# Mutations in a nanobody designed against a Cyanovirin-N-like protein

The target is a Cyanovirin-N-like protein from Dothideomycetes.

Target sequence: MSFSKSSHTIALSSDSFLSAKCRTCGGEWQDSSVRLNDFLGNEDGAFQLGDRDFSLTAKDAAIEQTEDCCVLKACLRKRDGSWQEASVELDAFISNQDGELCL

Starting nanobody, numbered sequentially along the chain, as is the target: EVQLVESGGGLVQAGGSLRLSCAASGFSVSRALTTWYRQAPGKEREWVAAIFFNGVTNYADSVKGRFTISRDNSKNTVYLQMNSLKPEDTAVYYCNVIRRASGRGLEDYWGQGTQVTVSS

The predicted pose of the binder on its target:
């Protein structure tokens, strides 16, 4: 289940920590967080889903949320030293399981 | 206690196939992110493939179309099916798991590795 539809107060801190108040099965709200660097990398200026440490070669990381999606955007450094704007839809692989963000 | 045991490595001719297994105990692979990495002598560890909680998979470009990651929840095991193997696939392959610990953040576990050698 995608997390953004069952969570609020979604925030990014320290360039790579995603936090949210996630709804439990009992209808309560629970704080939960994940480190995006544990499962997102940078491959020549594009997010590499399943790799690590994207933020070490990134700048201007931010979350943009709509009713339907939660997108991480950042400028990622390419091998040639230039910067590439990149984005990835976090709901595609992050879920809320009983108030806890899961990968 | 959490344990990850890789198996299935060995010597294979170029063009051949192997299936690696990452058998888990102490937690359910159905509730974790499992990733395969590899490291050849003298090189940095390289990301290979990942399978997420919800079944989403992704692969390094160098293995796309040749390798398939999959999960068997009944055996609590994640597999890496490696087809059309090339000498440059020679490496020690490691299974990595990231899971949510109750009352804590994510925990990171590694197996001991299994050697894959592809001869020309």
């Amino acid at each position: 289940m995608s997390f953004s539809k069952s969570s609020h107060t979604i925030a990014l801190s320290s360039d790579s920590f995603l936090s949210a108040k996630c709804r439990t099965c009992g209808g309560e709200w629970q704080d939960s967080s994940v480190r995006l660097n544990d499962f997102l990398g940078n491959e020549d200026g594009a997010f590499q889903l399943g790799d690590r440490d994207f933020s070490l070669t990134a700048k201007d990381a931010a979350i943009e949320q709509t009713e339907d999606c939660c997108v991480l955007k950042a400028c990622l450094r390419k091998r040639d030293g230039s910067w590439q704007e990149a984005s990835v839809e976090l709901d595609a692989f992050i879920s809320n399981q009983d108030g806890e963000l899961c990968l | 206690e959490v344990q990850l045991v890789e198996s299935g490595g060995g010597l294979v001719q170029a063009g051949g196939s192997l299936r690696l297994s990452c058998a888990a105990s102490g937690f359910s692979v159905s509730r974790a992110l499992t990733t395969w990495y590899r490291q050849a002598p003298g090189k940095e560890r390289e990301w290979v493939a990942a399978i997420f909680f919800n079944g989403v998979t992704n692969y390094a470009d160098s293995v796309k179309g040749r390798f398939t990651i999959s999960r068997d929840n009944s055996k609590n095991t994640v597999y890496l099916q490696m087809n059309s193997l090339k000498p440059e696939d020679t490496a020690v392959y490691y299974c990595n798991v990231i899971r949510r610990a109750s009352g804590r953040g994510l925990e990171d576990y590694w197996g001991q590795g299994t050697q894959v050698t592809v001869s020309s």

All structures and outcomes are computed rather than measured, reflecting how a prediction model rates each candidate's interface.

1. The first candidate carries Asp108→Tyr in the nanobody's CDR3, where the aspartate forms a salt bridge with target Arg52. It scores far above the starting design and becomes the best design so far. The tyrosine rests against target Asp38 and hydrogen-bonds to it. This contact, together with the removal of a negative charge near that acidic residue, probably outweighs the lost salt bridge.

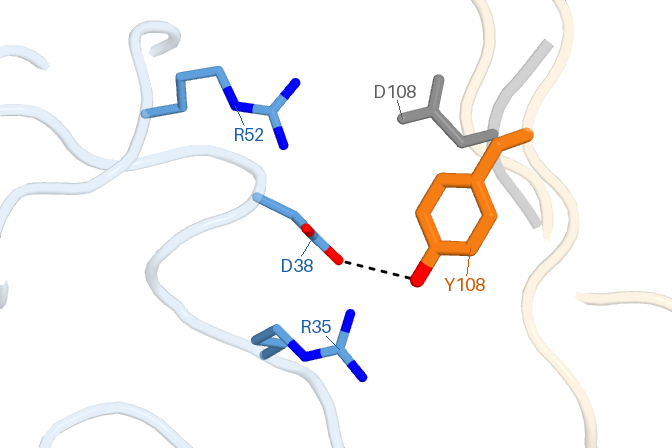
Asp108→Tyr, with the old side chain in gray, the new one in orange and target Arg35, Asp38 and Arg52 in blue. Dashes in these pictures mark polar contacts in a single prediction; the discussion ignores those that don't recur across predictions.

2. Leu33→Tyr enlarges a CDR1 residue that lies against target Phe39 and Leu103. The candidate scores about level with the best design so far, and leucine stays. Tyrosine keeps both contacts and adds a hydrogen bond to the backbone of target Gly50, so the ring seems to fit without offering a net gain.

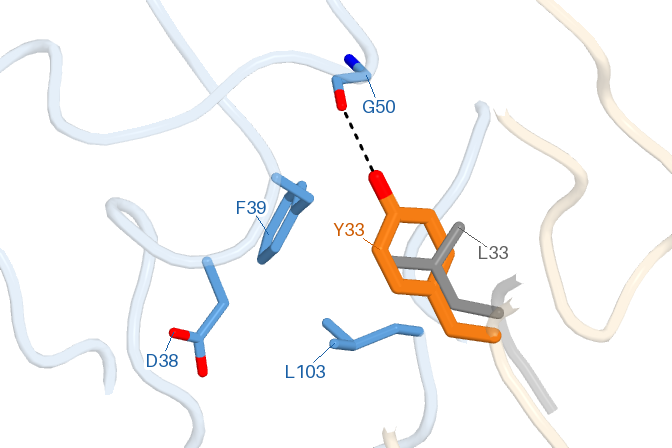
Leu33→Tyr with target Asp38, Phe39, Gly50 and Leu103.

3. In CDR2, Phe53→Ser removes a ring that touches target Gln97, Cys102 and Leu103. This scores above the best design so far and is kept. The existing bond between the backbones of binder residue 53 and target Leu103 survives, and the serine hydroxyl adds another to the same backbone. A small polar group appears to suit the end of the target chain better than a ring.

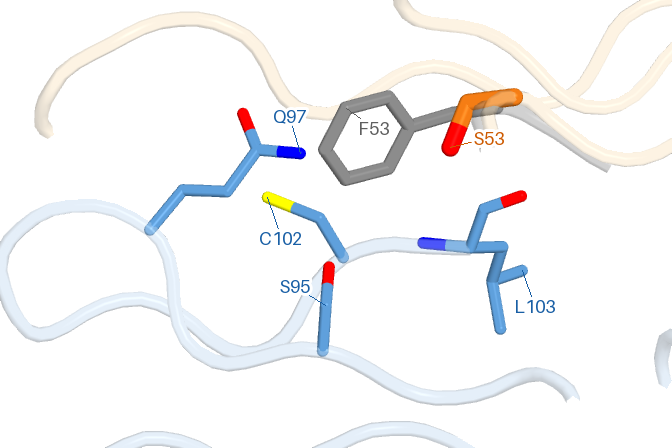
Phe53→Ser with target Ser95, Gln97, Cys102 and Leu103.

4. Leu106→Ser shortens a CDR3 side chain in contact with target Val34. Scoring above the best design so far, it too is carried forward. The serine only grazes target Asp38, while binder Arg100 now leans on target Val34 in place of Glu100. The smaller residue may let the loop settle more favorably.

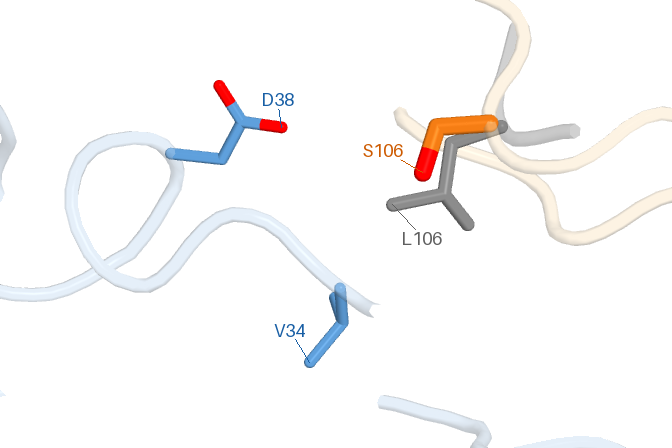
Leu106→Ser beside target Val34 and Asp38.

5. Arg100→Phe replaces a CDR3 arginine that hydrogen-bonds to target Ser32 and the backbones of Ser33 and Leu101, touches Val34 and Cys102, and forms a salt bridge with Glu100. The result scores far below the best design so far. The ring meets target Val34 and Leu103 but cannot reproduce the polar bonds, which likely explains the drop.

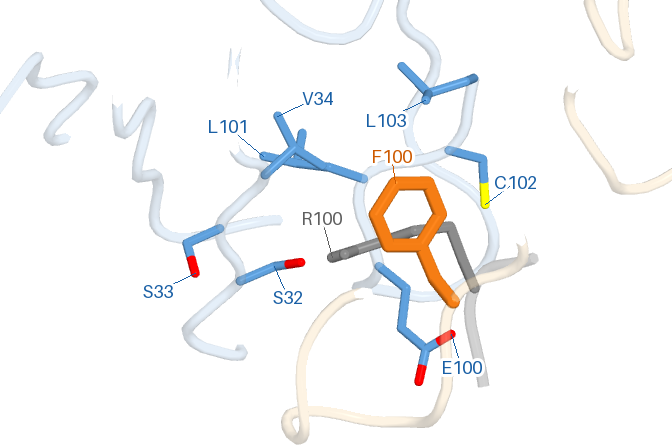
Arg100→Phe among target Ser32, Ser33, Val34 and Glu100 to Leu103.

6. The next candidate combines Arg31→Ser + Ser53→Phe + Gly105→Ala + Tyr108→Thr. The original arginine, serine and tyrosine hydrogen-bond to target Gln97, the Leu103 backbone and Asp38 respectively, and the glycine brushes Glu100. It scores far below the best design so far. Binder Phe53 lies against target Ser95, Gln97 and Leu103, but the other new residues make no lasting contact. Lost hydrogen bonds are a plausible cause, though no single mutation can be blamed.

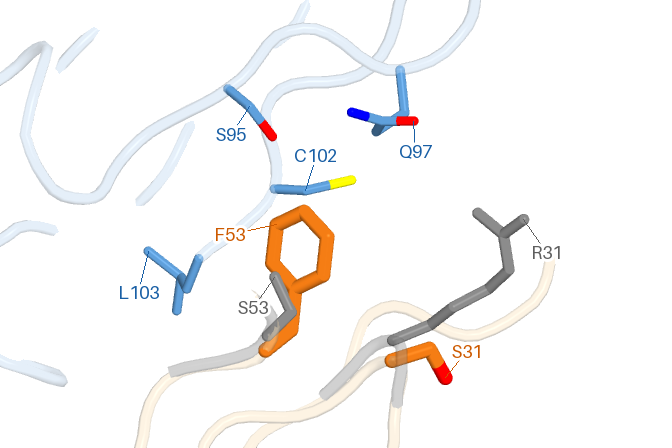
Ser53→Phe and Arg31→Ser with target Ser95, Gln97, Cys102 and Leu103.

7. Val56→Phe puts a ring in CDR2, where valine scarcely reaches target Leu49 and Ala92. The score is about even with the best design so far, so the mutation is not adopted here. Phenylalanine settles against target Leu49 and Phe93, but the added hydrophobic contact brings no evident benefit.

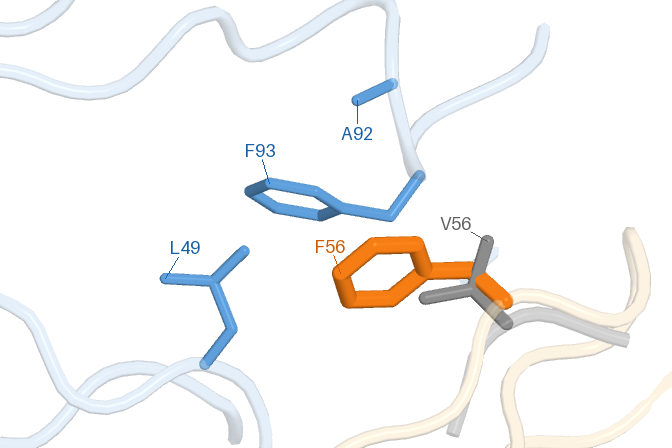
Val56→Phe beside target Leu49, Ala92 and Phe93.

8. Ser102→Asn alters a CDR3 residue in faint contact with target Glu100. The candidate scores on a par with the best design so far, which stands. Asparagine makes the same marginal contact, consistent with a position at the rim of the interface.

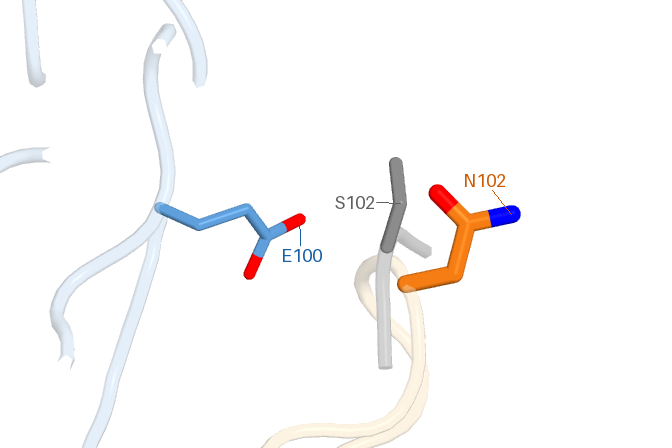
Ser102→Asn near target Glu100.

9. Arg31→Tyr + Ser53→Ile + Ile98→Val + Gly103→Ser changes residues that, in order, hydrogen-bond to target Gln97, bond to the Leu103 backbone, rest on Asp38 and skim Glu100. Together they score far below the best design so far. Binder Ile53 touches target Leu103 and keeps the bond between backbones but has no hydroxyl to offer, while the other new residues make little or no contact. Several small losses may be adding up.

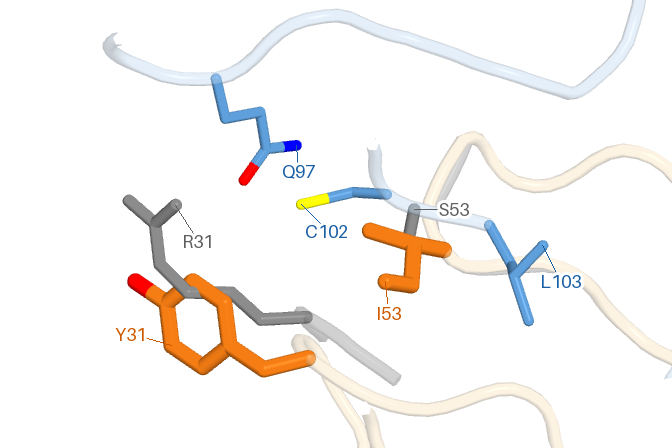
Ser53→Ile and Arg31→Tyr with target Gln97, Cys102 and Leu103.

10. Arg100→Leu revisits the arginine that links target Ser32 and Ser33 with Glu100 and Leu101. This candidate scores below the best design so far. Leucine touches target Val34, Leu101 and Leu103 without any polar bond. As with phenylalanine, hydrophobic contact seems a poor substitute for the arginine's charge and hydrogen bonds.

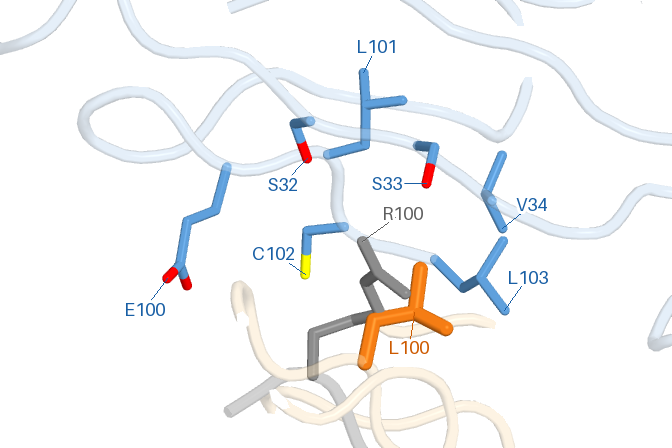
Arg100→Leu among target Ser32, Ser33, Val34 and Glu100 to Leu103.

11. Ala32→Glu + Phe52→Trp + Ile98→Leu + Arg100→Gly removes the same arginine, along with an alanine grazing target Leu103, an isoleucine on target Asp38, and a phenylalanine set among target Phe39, Leu49, Gly50, Phe93 and Leu103. The combination scores below the best design so far. Tryptophan keeps the ring's partners, leucine also reaches target Phe39, and glutamate stays peripheral. Glycine makes no stable contact, so losing the arginine is a likely contributor, although it is not isolated here.

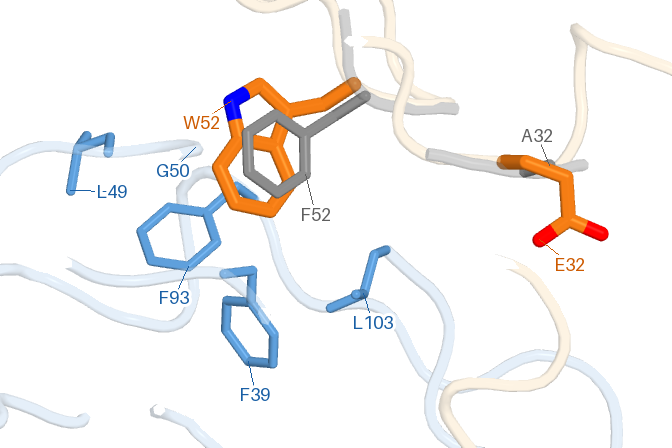
Phe52→Trp and Ala32→Glu with target Phe39, Leu49, Gly50, Phe93 and Leu103.

12. In Ala32→Ile + Leu33→Val + Asn58→Gln + Ser102→Met, the outgoing alanine grazes target Leu103 and the leucine rests on it; the asparagine bonds to the target Leu49 backbone, and the serine brushes Glu100. The score falls far below the best design so far. Valine hardly reaches target Leu103, and glutamine touches Leu49 without the hydrogen bond, while isoleucine and methionine contribute little or no contact. Either the shorter residue 33 or the longer residue 58 could account for the loss.

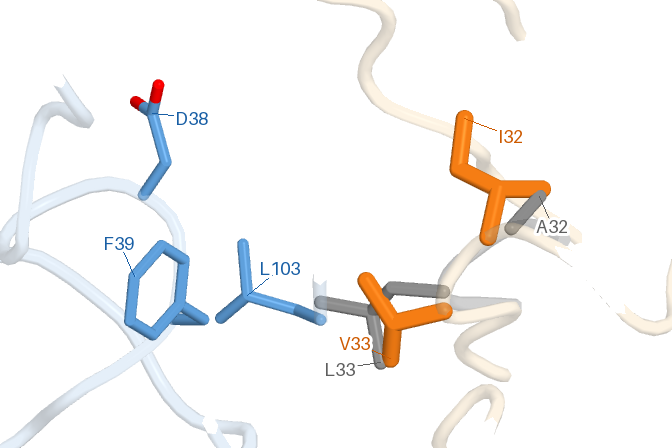
Leu33→Val and Ala32→Ile with target Asp38, Phe39 and Leu103.

13. Val56→Phe + Ser102→Asn + Gly103→Arg + Tyr108→Arg joins the mutations of candidates 7 and 8 with changes to a glycine that skims target Glu100 and the tyrosine bonded to target Asp38. It scores above the best design so far, and all four are carried forward. Binder Arg103 lies along target Gln30, Ser32 and Glu100, bonds to the Asp31 backbone, and uses its own backbone to bond with Ser32 and Ser33. Binder Arg108 bonds to the target Asp38 backbone and rests on Arg52 despite their like charges. Binder Phe56 covers target Leu49, Ala92 and Phe93, while the asparagine stays marginal. Since the first two mutations are neutral alone, the arginines probably drive the gain, perhaps chiefly Arg103, but neither is introduced singly.

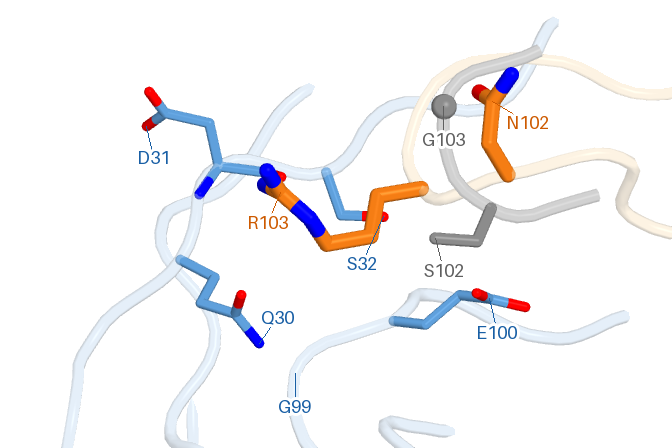
Gly103→Arg and Ser102→Asn with target Gln30, Asp31, Ser32, Gly99 and Glu100, the earlier binder superimposed on the new pose.

14. Arg108→Asp restores the starting residue where arginine contacts target Asp38 and Arg52. It scores below the best design so far. The salt bridge to target Arg52 returns, as does a hydrogen bond from binder Asn96, while binder Trp110 loses its contact with that residue. As candidate 1 also suggests, an acid near target Asp38 may cost more than the salt bridge repays.

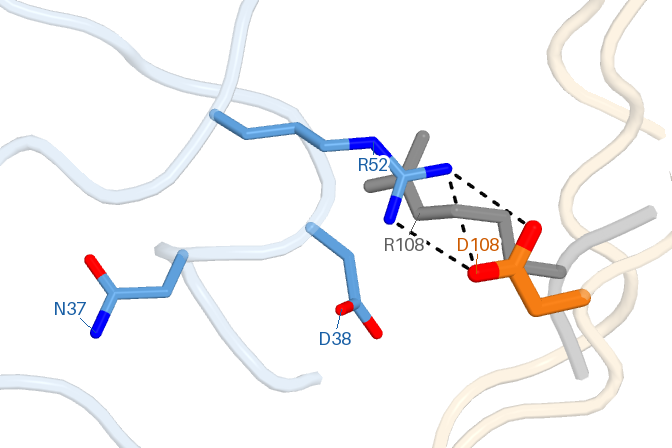
Arg108→Asp beside target Asn37, Asp38 and Arg52.

15. Arg104→Ser replaces a CDR3 residue that forms a salt bridge with target Asp31. The candidate scores roughly level with the best design so far, and arginine is retained. Serine merely brushes target Ser33. The salt bridge thus seems dispensable, as is common for charge pairs exposed to water.

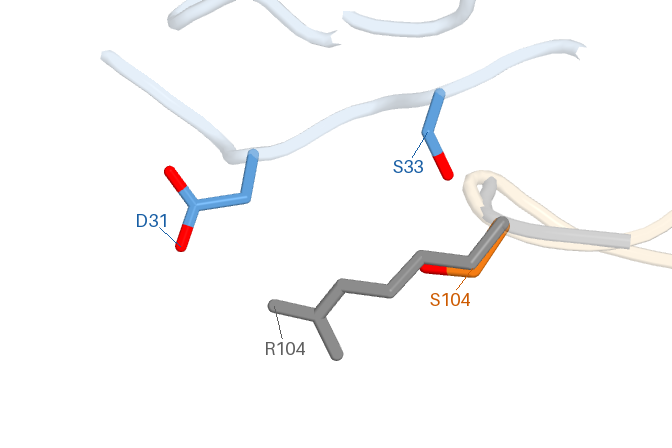
Arg104→Ser near target Asp31 and Ser33.

16. Asn58→Asp changes a CDR2 amide that touches target Leu49 and hydrogen-bonds to its backbone. The outcome is a score far below the best design so far. Aspartate keeps the contact but loses the bond, and binder Trp47 and Ala50 lose their hold on target Gly50. The position probably needs a well-placed hydrogen-bond donor, which aspartate lacks and the glutamine of candidate 12 may hold too far out.

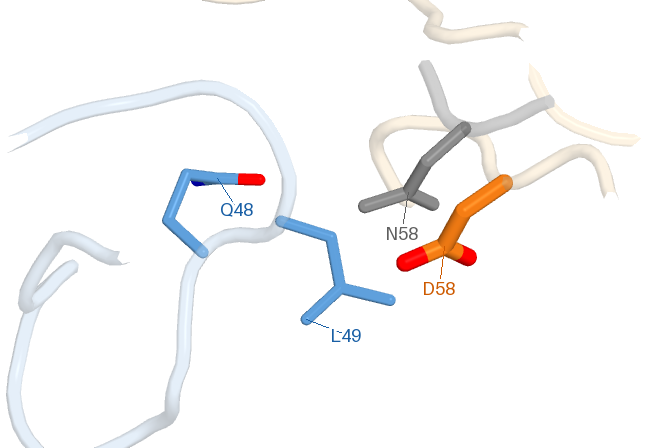
Asn58→Asp with target Gln48 and Leu49.

17. Phe52→Gly deletes the CDR2 ring that sits among target Phe39, Leu49, Gly50, Phe93 and Leu103. This scores far below the best design so far. Only a slight contact with target Leu103 remains at this position, and binder Tyr37 and Trp47 switch hydrogen-bond partners. The ring appears to fill the hydrophobic center of the interface and keep its neighbors in register.

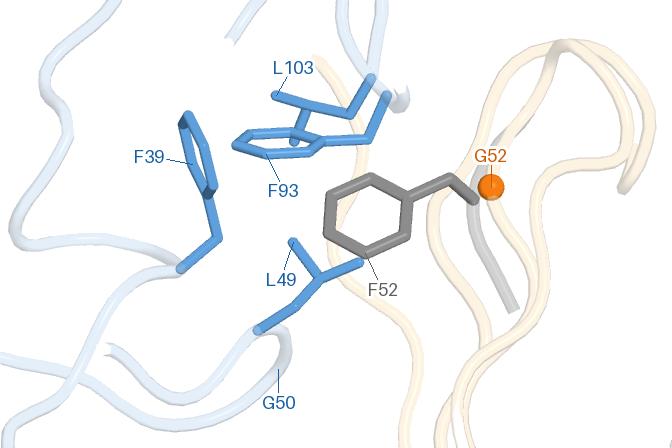
Phe52→Gly among target Phe39, Leu49, Gly50, Phe93 and Leu103.

18. Leu33→Glu introduces a charge where leucine meets target Phe39 and Leu103. The candidate scores far below the best design so far. Glutamate keeps only the Leu103 contact, and binder Arg103 and Arg104 lose bonds to target Ser32 and Asp31 respectively. Because the larger tyrosine is tolerated, the likely problem is a carboxylate on a nonpolar surface.

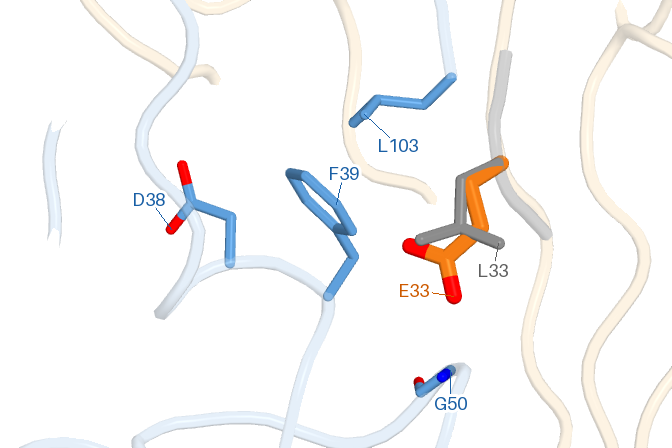
Leu33→Glu with target Asp38, Phe39, Gly50 and Leu103.

19. Phe52→Met substitutes a flexible chain for the ring lodged against target Phe39, Leu49, Gly50, Phe93 and Leu103. Its score lies far below the best design so far. The complex cannot be modelled reliably, so no contacts explain the result, though hydrophobicity without the ring's shape may be insufficient.

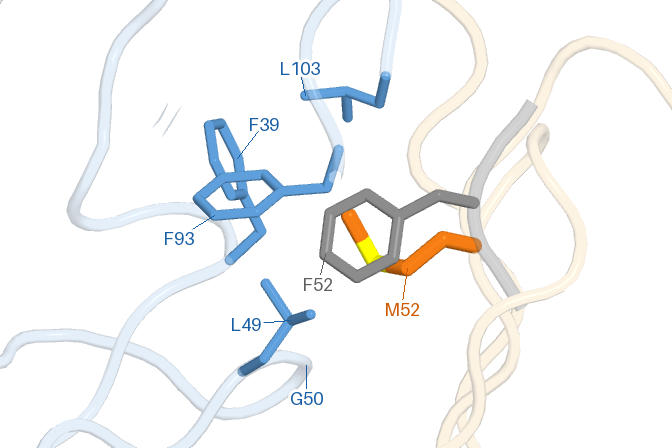
Phe52→Met with target Phe39, Leu49, Gly50, Phe93 and Leu103.

The best design overall is candidate 13, which scores far above the starting nanobody and has a confidently predicted interface. It carries Phe53→Ser + Val56→Phe + Ser102→Asn + Gly103→Arg + Leu106→Ser + Asp108→Arg.

Final sequence: EVQLVESGGGLVQAGGSLRLSCAASGFSVSRALTTWYRQAPGKEREWVAAIFSNGFTNYADSVKGRFTISRDNSKNTVYLQMNSLKPEDTAVYYCNVIRRANRRGSERYWGQGTQVTVSS

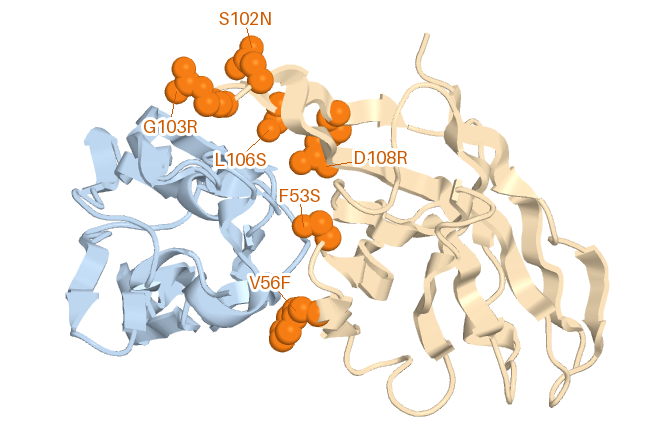
The final complex, with the target in pale blue, the binder in pale orange and the side chains that differ from the start as orange spheres.

Against this target, the predictions favor a hydrophobic center surrounded by hydrogen bonds to the target backbone. At the center, binder position 52 is best served by an aromatic ring and position 33 by a bulky uncharged residue, leucine or tyrosine, both facing target Phe39 and Leu103. Around them, the favored binder residues are Asn58 for the target Leu49 backbone, Ser53 for the end of the target chain, and Arg100 to bridge the target strands bearing Ser33 and Leu101. Elsewhere in CDR3, the predictions prefer serine to leucine at 106, tyrosine or arginine at 108 to engage target Asp38, and probably arginine at 103. Binder positions 56, 102 and 104 tolerate the single mutations tried. The changes to avoid, all expected to weaken binding, are an acid at 33, 58 or 108, a hydrophobic replacement for Arg100, and loss of the ring at 52.